The starting design was a 90-residue helical minibinder set against GroES, the co-chaperonin that caps the GroEL folding chamber.

Target sequence: MSIRPLYDKVVVKRIEAQRTTASGIVIPDTASEKPEQGEVIATGNGRRLQDGTQVPLEVKVGDQVLFGKYAGQTVKLHGEELLVLREEDILGVVEASDAKLKKVA

Starting binder sequence: SDLLEAIVELLFRLHRQVRRAFERNAGKLSAAKEERLRQRRRQLMRRVWDRVREIVREVDDPDEALRRVRRLVRRAKRRFHRYVRRLLRQ

Here is the predicted structure of the unmutated complex.
């Protein structure tokens, strides 16, 4: 069974790899929102305008995306934790050539 | 690494500021103008993101990279607010 988001929604699986070896004191309430990364596993068809036109999403399945820690909603599906975001919650797509940016999250 | 985190924080701050500016003003606009503002916000954030990626990739000196990102974000914010004012006046 798969999840298929509607409109401008995007389903993302969080990537923990670069932070699994690090732990430290988090200062969440007085500090800036910490960035997170994940892989897009499903997308909606885009927003629908009043005249019926659809605005396509700028992200696609397989993209690695950067977003804020509190963006979206977490859902569990068959024991897997997924995150449902709106496209507008995504800061950008991280490419393989962006090695420095991958290390931030 | 602290400087790269500062760069990303500037991007999140811009993202929040532009989102809040959109939310404060969308209800004051016709449906057509609201959609134009939403698309302008989307385009602006995409362009800023792409430019930041270039700066981070190409500029080795973290202090210079941060200076460039600060200028970029400041200009983007001013341009977005100017566009909002223009739509409100029409």
């Amino acid at each position: 069974m798969s999840i298929r988001p509607l409109y401008d929604k995007v389903v993302v699986k969080r990537i923990e790899a670069q932070r699994t070896t690090a732990s430290g004191i988090v200062i969440p309430d007085t500090a800036s929102e910490k960035p997170e990364q994940g892989e897009v596993i499903a997308t909606g068809n885009g927003r629908r305008l009043q005249d019926g036109t659809q605005v396509p999403l700028e992200v696609k399945v397989g993209d690695q995306v950067l977003f804020g820690k509190y963006a979206g909603q977490t859902v569990k599906l068959h024991g897997e934790e997924l995150l449902v975001l709106r496209e507008e919650d995504i800061l950008g797509v991280v490419e393989a050539s962006d090695a420095k940016l991958k290390k931030v999250a | 690494s602290d400087l790269l985190e500062a760069i990303v924080e500037l991007l999140f701050r811009l993202h929040r500021q532009v989102r809040r500016a959109f939310e404060r003003n969308a209800g004051k606009l016709s449906a057509a103008k609201e959609e134009r503002l939403r698309q302008r916000r989307r385009q602006l954030m995409r362009r800023v993101w792409d430019r930041v990626r270039e700066i981070v990739r190409e500029v080795d000196d973290p202090d210079e990279a941060l200076r460039r990102v600060r200028r970029l974000v400041r200009r983007a914010k001013r341009r977005f607010h100017r566009y909002v004012r223009r739509l409100l006046r029409q």

Nothing was measured in a lab: every structure and outcome here was computed.

Two binder helices met the target. On helix 1, V8 and F12 rested on target P35, while L11, F12 and H15 gathered around target L91. On helix 2, R38, R41, R42, R46 and R53 paired with the target's acidic side chains, and W49 lay across target L66, L91 to V94 and L101. Each trial made substitutions in the incumbent, the best binder up to that point.

Trial 1 combined R19->H, R38->Q and Q39->E, and predicted affinity decreased sharply. The two arginines had formed salt bridges with target D89 and E88, while Q39 only grazed target V55. The variant could not be placed reliably, so its contacts are unknown. Shedding positive charge and adding negative charge near an acidic patch may have been the problem.

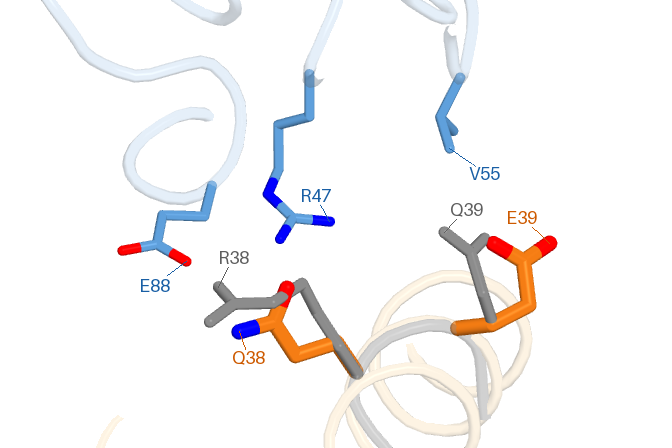
R38->Q and Q39->E laid onto the earlier pose near target R47, V55 and E88, with old side chains gray, new ones orange and target residues blue. Here and below, any dashes link polar atoms that lie close in one sampled model; the text goes by what most predictions agree on, which may be fewer bonds.

Trial 2 tried R19->Y, E35->D and Q39->V, with a large decrease in predicted affinity. Y19 hydrogen-bonded to target R86 but gave up the salt bridge to target D89. The shorter D35 bonded to the backbone of target Q50 and no longer paired with target R47, and V39 made no lasting contact. The new hydrogen bonds may have been poor replacements for two charge pairs.

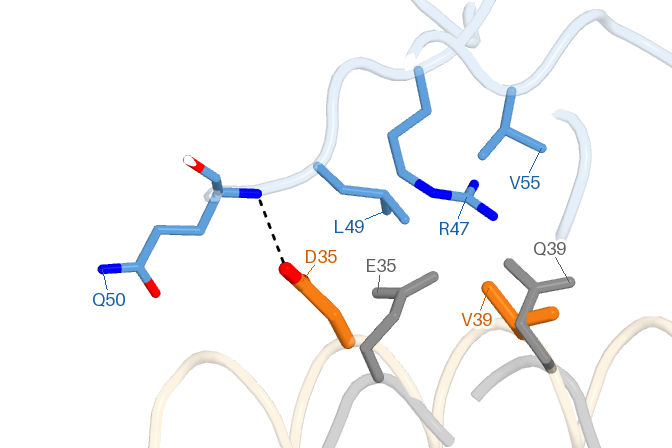
E35->D and Q39->V beside target R47, L49, Q50 and V55.

Trial 3 paired E9->M with A31->P, and predicted affinity decreased. E9 had only brushed target S32 and E33, whereas methionine settled against target K34 and P35. However, its helix 1 neighbors V8, L11 and F12 each lost a hydrophobic contact. P31 skimmed target Q50 as alanine had, though proline may have strained helix 2.

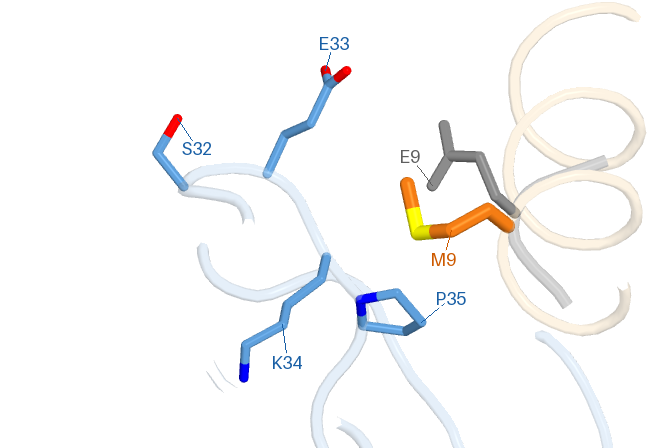
E9->M with target S32, E33, K34 and P35.

In trial 4, L4->F and R42->N decreased predicted affinity. Position 4 moved from target K100 and V104 to L101 and K102. R42 had bridged target E58 and E87 and hydrogen-bonded to the backbone of target P56. The short, neutral asparagine hardly reached E58, making that lost network the likelier cause.

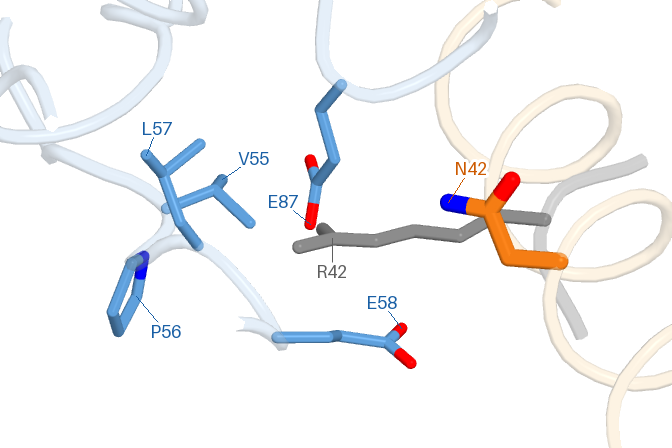
R42->N near target P56, E58 and E87.

Trial 5 introduced A6->R and R38->F, and predicted affinity increased. Position 6 stayed clear of the target. R38 had paired with target E88 but also pressed its positive charge against target R47. Phenylalanine gave up the salt bridge and kept the contact with R47, plausibly replacing repulsion with a flat ring that suits arginine's planar tip. Both substitutions were carried into the new incumbent.

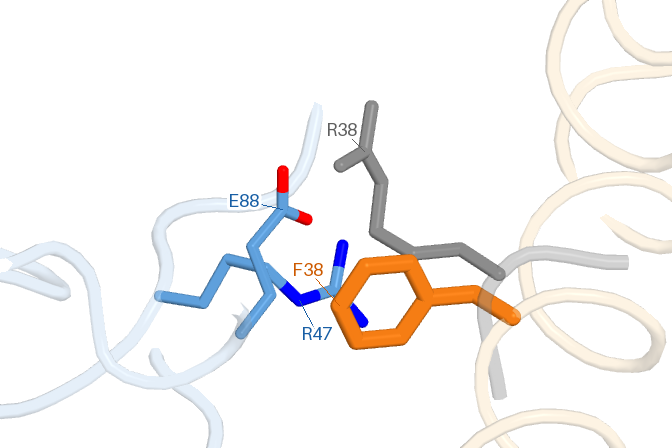
R38->F with target R47 and E88.

With E9->M, F22->Y and A76->S in trial 6, predicted affinity decreased steeply. M9 again reached target K34 and P35, while binder V8 lost target V104 and binder L11 lost target L91. Y22 only grazed target R47, and S76, on helix 3, was away from the interface. These two may have disturbed the binder's own packing, but the contacts do not explain so large a decrease.

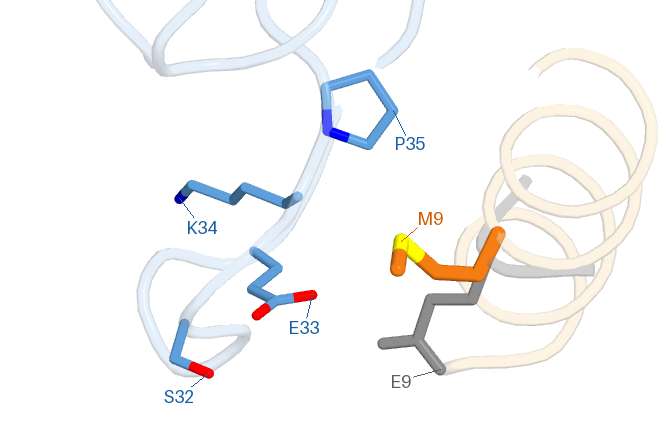
E9->M alongside target S32, E33, K34 and P35.

Trial 7 joined E9->M to V52->I, and predicted affinity decreased. M9 spread over target E33, K34 and P35, while position 52 had no regular partner before or after. Binder V8, F12 and W49 lost target L66, F67 and L91 respectively, suggesting that added contact at the rim came at the center's expense.

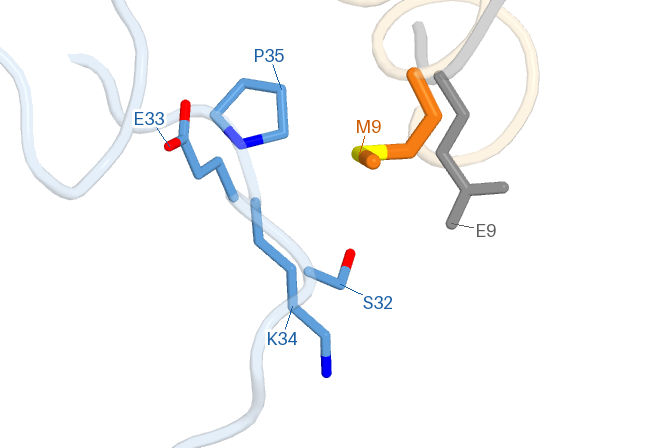
E9->M and the target loop from S32 to P35.

Trial 8 made D2->E, K33->L and V52->I, and the result was a decrease in predicted affinity. None of these binder positions held a target contact in either form. Helix 1 traded some partners, with F12 leaving target P35, so any effect was presumably indirect.

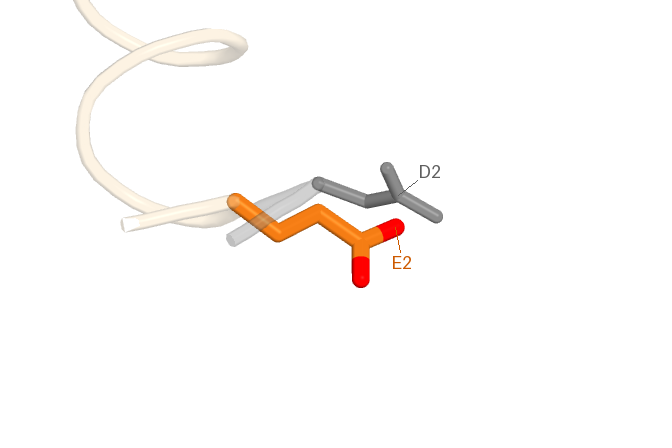
D2->E, with no target residue near enough to draw.

For trial 9, E9->Y and R42->K decreased predicted affinity. Y9 lost the glutamate's contact with target S32. K42 kept the salt bridge to target E87 but let go of E58 and the P56 backbone. Lysine preserves the charge, yet its single amino group cannot span several partners as readily as arginine's broad guanidinium.

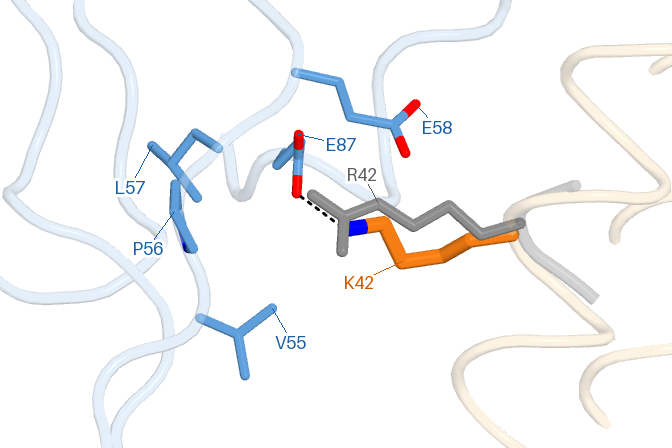
R42->K near target P56, E58 and E87.

Trial 10 brought E35->W, F38->G and R46->K, and predicted affinity decreased greatly. Binder E35 and F38 had both engaged target R47, and R46 had paired with target E58. No dependable pose emerged. Stripping R47 of both a counter-charge and a ring, while putting flexible glycine in a helix, offers a possible explanation.

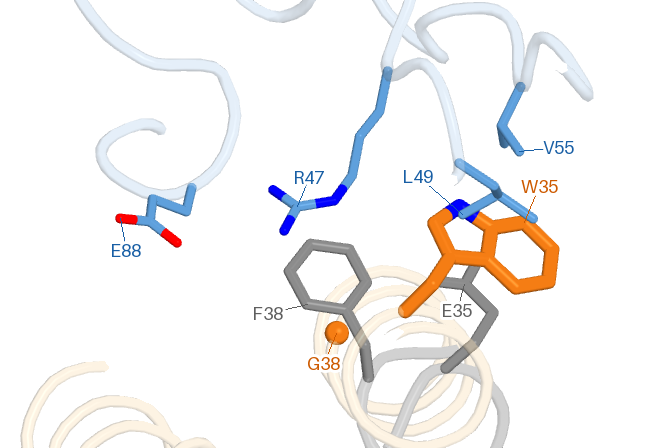
E35->W and F38->G with target R47, L49, V55 and E88.

In trial 11, R46->Y and R53->G produced a large decrease in predicted affinity. The arginines had formed salt bridges with target E58 and D98, and R53 had also lain along target E95 and L101. The variant's position was too uncertain to inspect, but neither replacement could supply the positive charge those acidic residues probably favor.

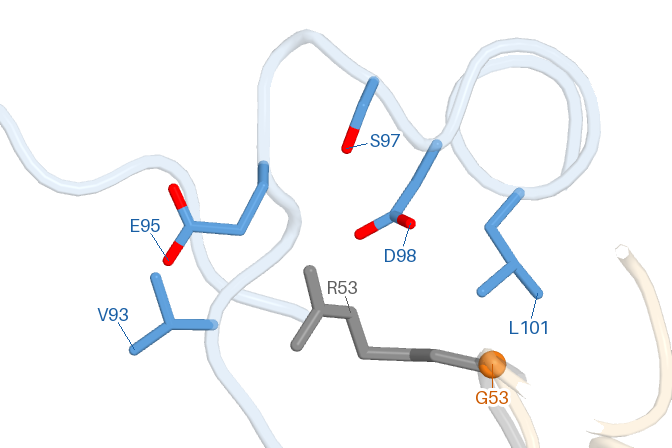
R53->G laid onto the earlier pose near target E95, D98 and L101.

Trial 12 combined E9->I, F12->S and R46->E, and predicted affinity decreased sharply. I9 merely brushed target E33, and S12 kept only traces of the ring's contacts with target P35, F67, G68 and L91. E46 turned a salt bridge with target E58 into a meeting of like charges, and binder R42 stopped packing against E58 too. The charge reversal is a plausible cause, though it was not isolated.

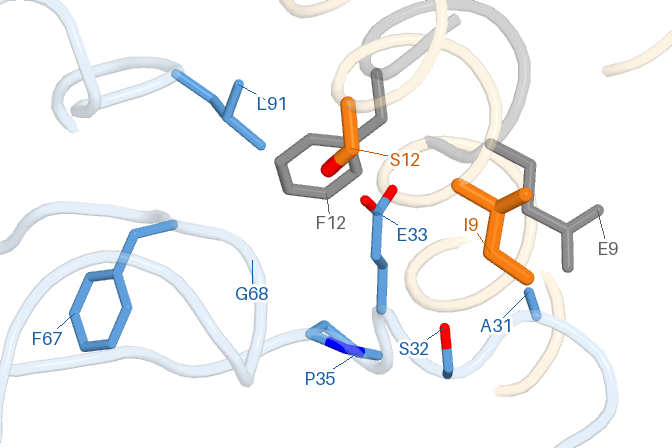
F12->S and E9->I with target E33, P35, F67, G68 and L91.

After F38->L and R42->Y in trial 13, predicted affinity decreased markedly. L38 still rested on target R47. Y42 lay against target R47 and E88, abandoning P56, E58 and E87. Nonpolar contact apparently could not replace the arginine's polar network.

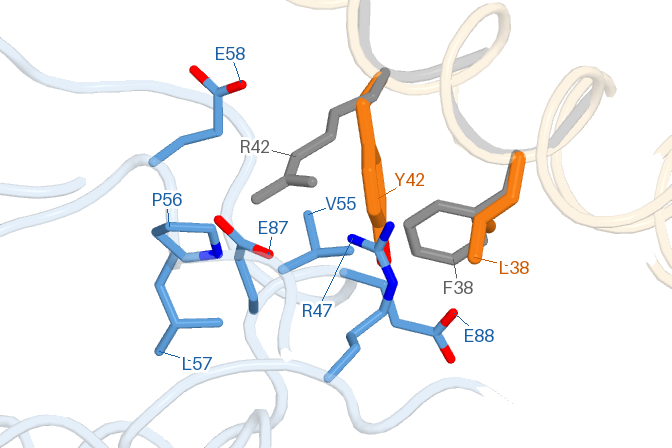
R42->Y and F38->L among target R47, P56, E58, E87 and E88.

Trial 14 paired L4->W with R42->K, for a large decrease in predicted affinity. K42 again held only target E87. W4 swapped target K100 for L101, while binder V8 lost target L66 and V104 and binder H15 lost target L91. The decrease exceeded that with lysine in trial 9, hinting that the bulky tryptophan unsettled helix 1.

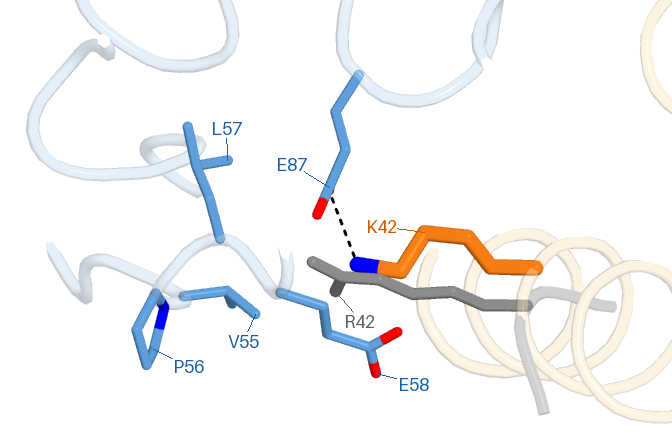
R42->K facing target P56, E58 and E87.

Trial 15 tested L11->Q, R42->S and V56->I, and predicted affinity decreased heavily. L11 had covered target L91, and binder V56 had held target K100 through packing and a backbone hydrogen bond. The variant had no trustworthy pose. Glutamine is a polar partner for a leucine, and serine is too short for R42's network, so either could have contributed.

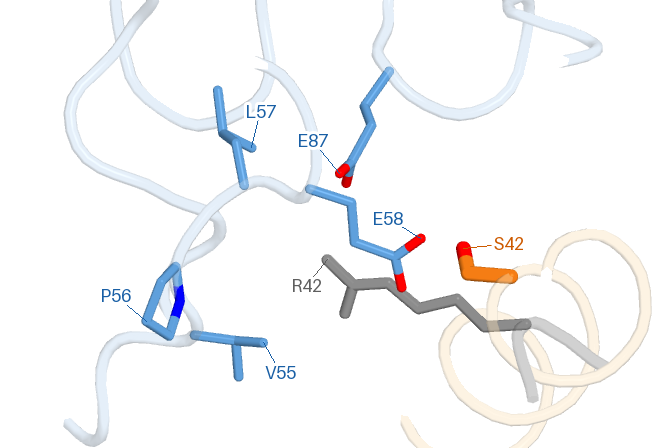
R42->S near target P56, E58 and E87.

Trial 16 made F12->A, R13->K and R16->E, and predicted affinity increased. A12 only grazed target L91, giving up the ring's broad contact, and positions 13 and 16 had no consistent target partner. Binder L4 moved from target K100 and V104 onto P35, and binder S1 reached target E33. The smaller side chain may have let helix 1 reseat, although the contacts do not clearly explain the gain. The ring was evidently dispensable here, which shifts suspicion in trial 12 toward R46->E. All three substitutions entered the incumbent.

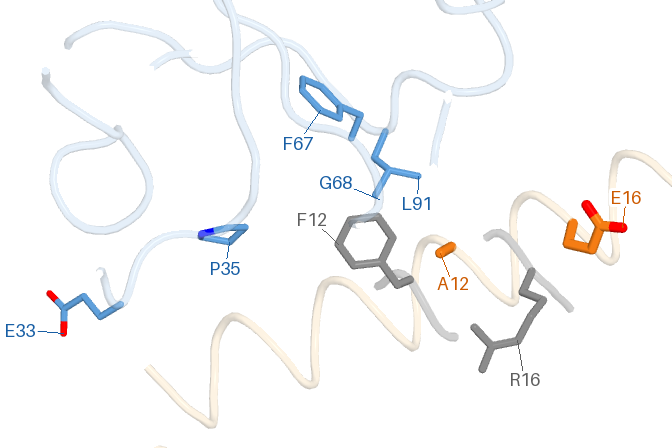
F12->A and R16->E with target E33, P35, F67, G68 and L91.

In trial 17, V8->L and E9->M decreased predicted affinity. L8 added target V104 to P35 and L66, and M9 gained target E33 and K34. But the pose shifted, and binder S1, L4 and L11 lost target E33, P35 and L91 respectively. The larger side chains may have displaced helix 1.

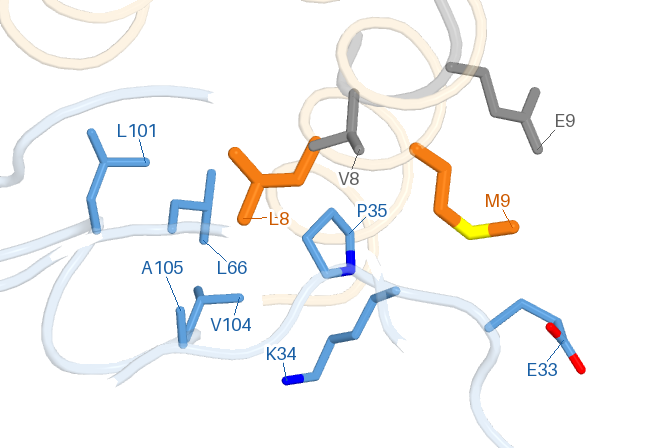
V8->L and E9->M with target E33, K34, P35, L66 and V104.

The best design overall came from trial 16 and carried A6->R, F12->A, R13->K, R16->E and R38->F. Its interface was confidently modelled, and its predicted affinity was far above that of the starting design.

Final binder sequence: SDLLERIVELLAKLHEQVRRAFERNAGKLSAAKEERLFQRRRQLMRRVWDRVREIVREVDDPDEALRRVRRLVRRAKRRFHRYVRRLLRQ

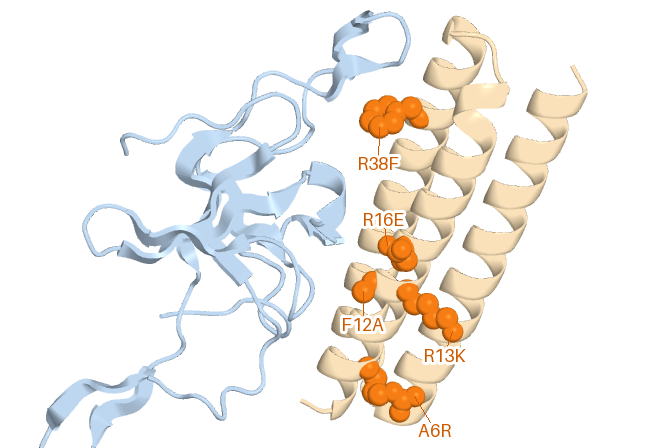
The final complex, with the target pale blue, the binder pale orange and side chains that differ from the start as orange spheres.

Because substitutions always came in groups, preferences at single positions remain inferences. The predictions favored a binder that met the target's acidic residues with arginines: R42 for target E58, E87 and the P56 backbone, R46 for target E58, and R53 for target D98. Every variant replacing one of these had lower predicted affinity, even when the replacement was lysine. Binder R19 and R41 also paired with target E88 in the final design. Beside target R47, L49 and V55, the favored residue at binder position 38 was an uncharged aromatic.

The nonpolar contacts rested on binder W49, never varied, across target G92 to V94 and L101, and on L4, V8 and L11 against target P35, L66 and L91, with room for a small alanine at position 12. The predictions argued against added bulk at binder positions 4 and 8, methionine at 9, negative charge facing target E58, and glycine or proline within helix 2.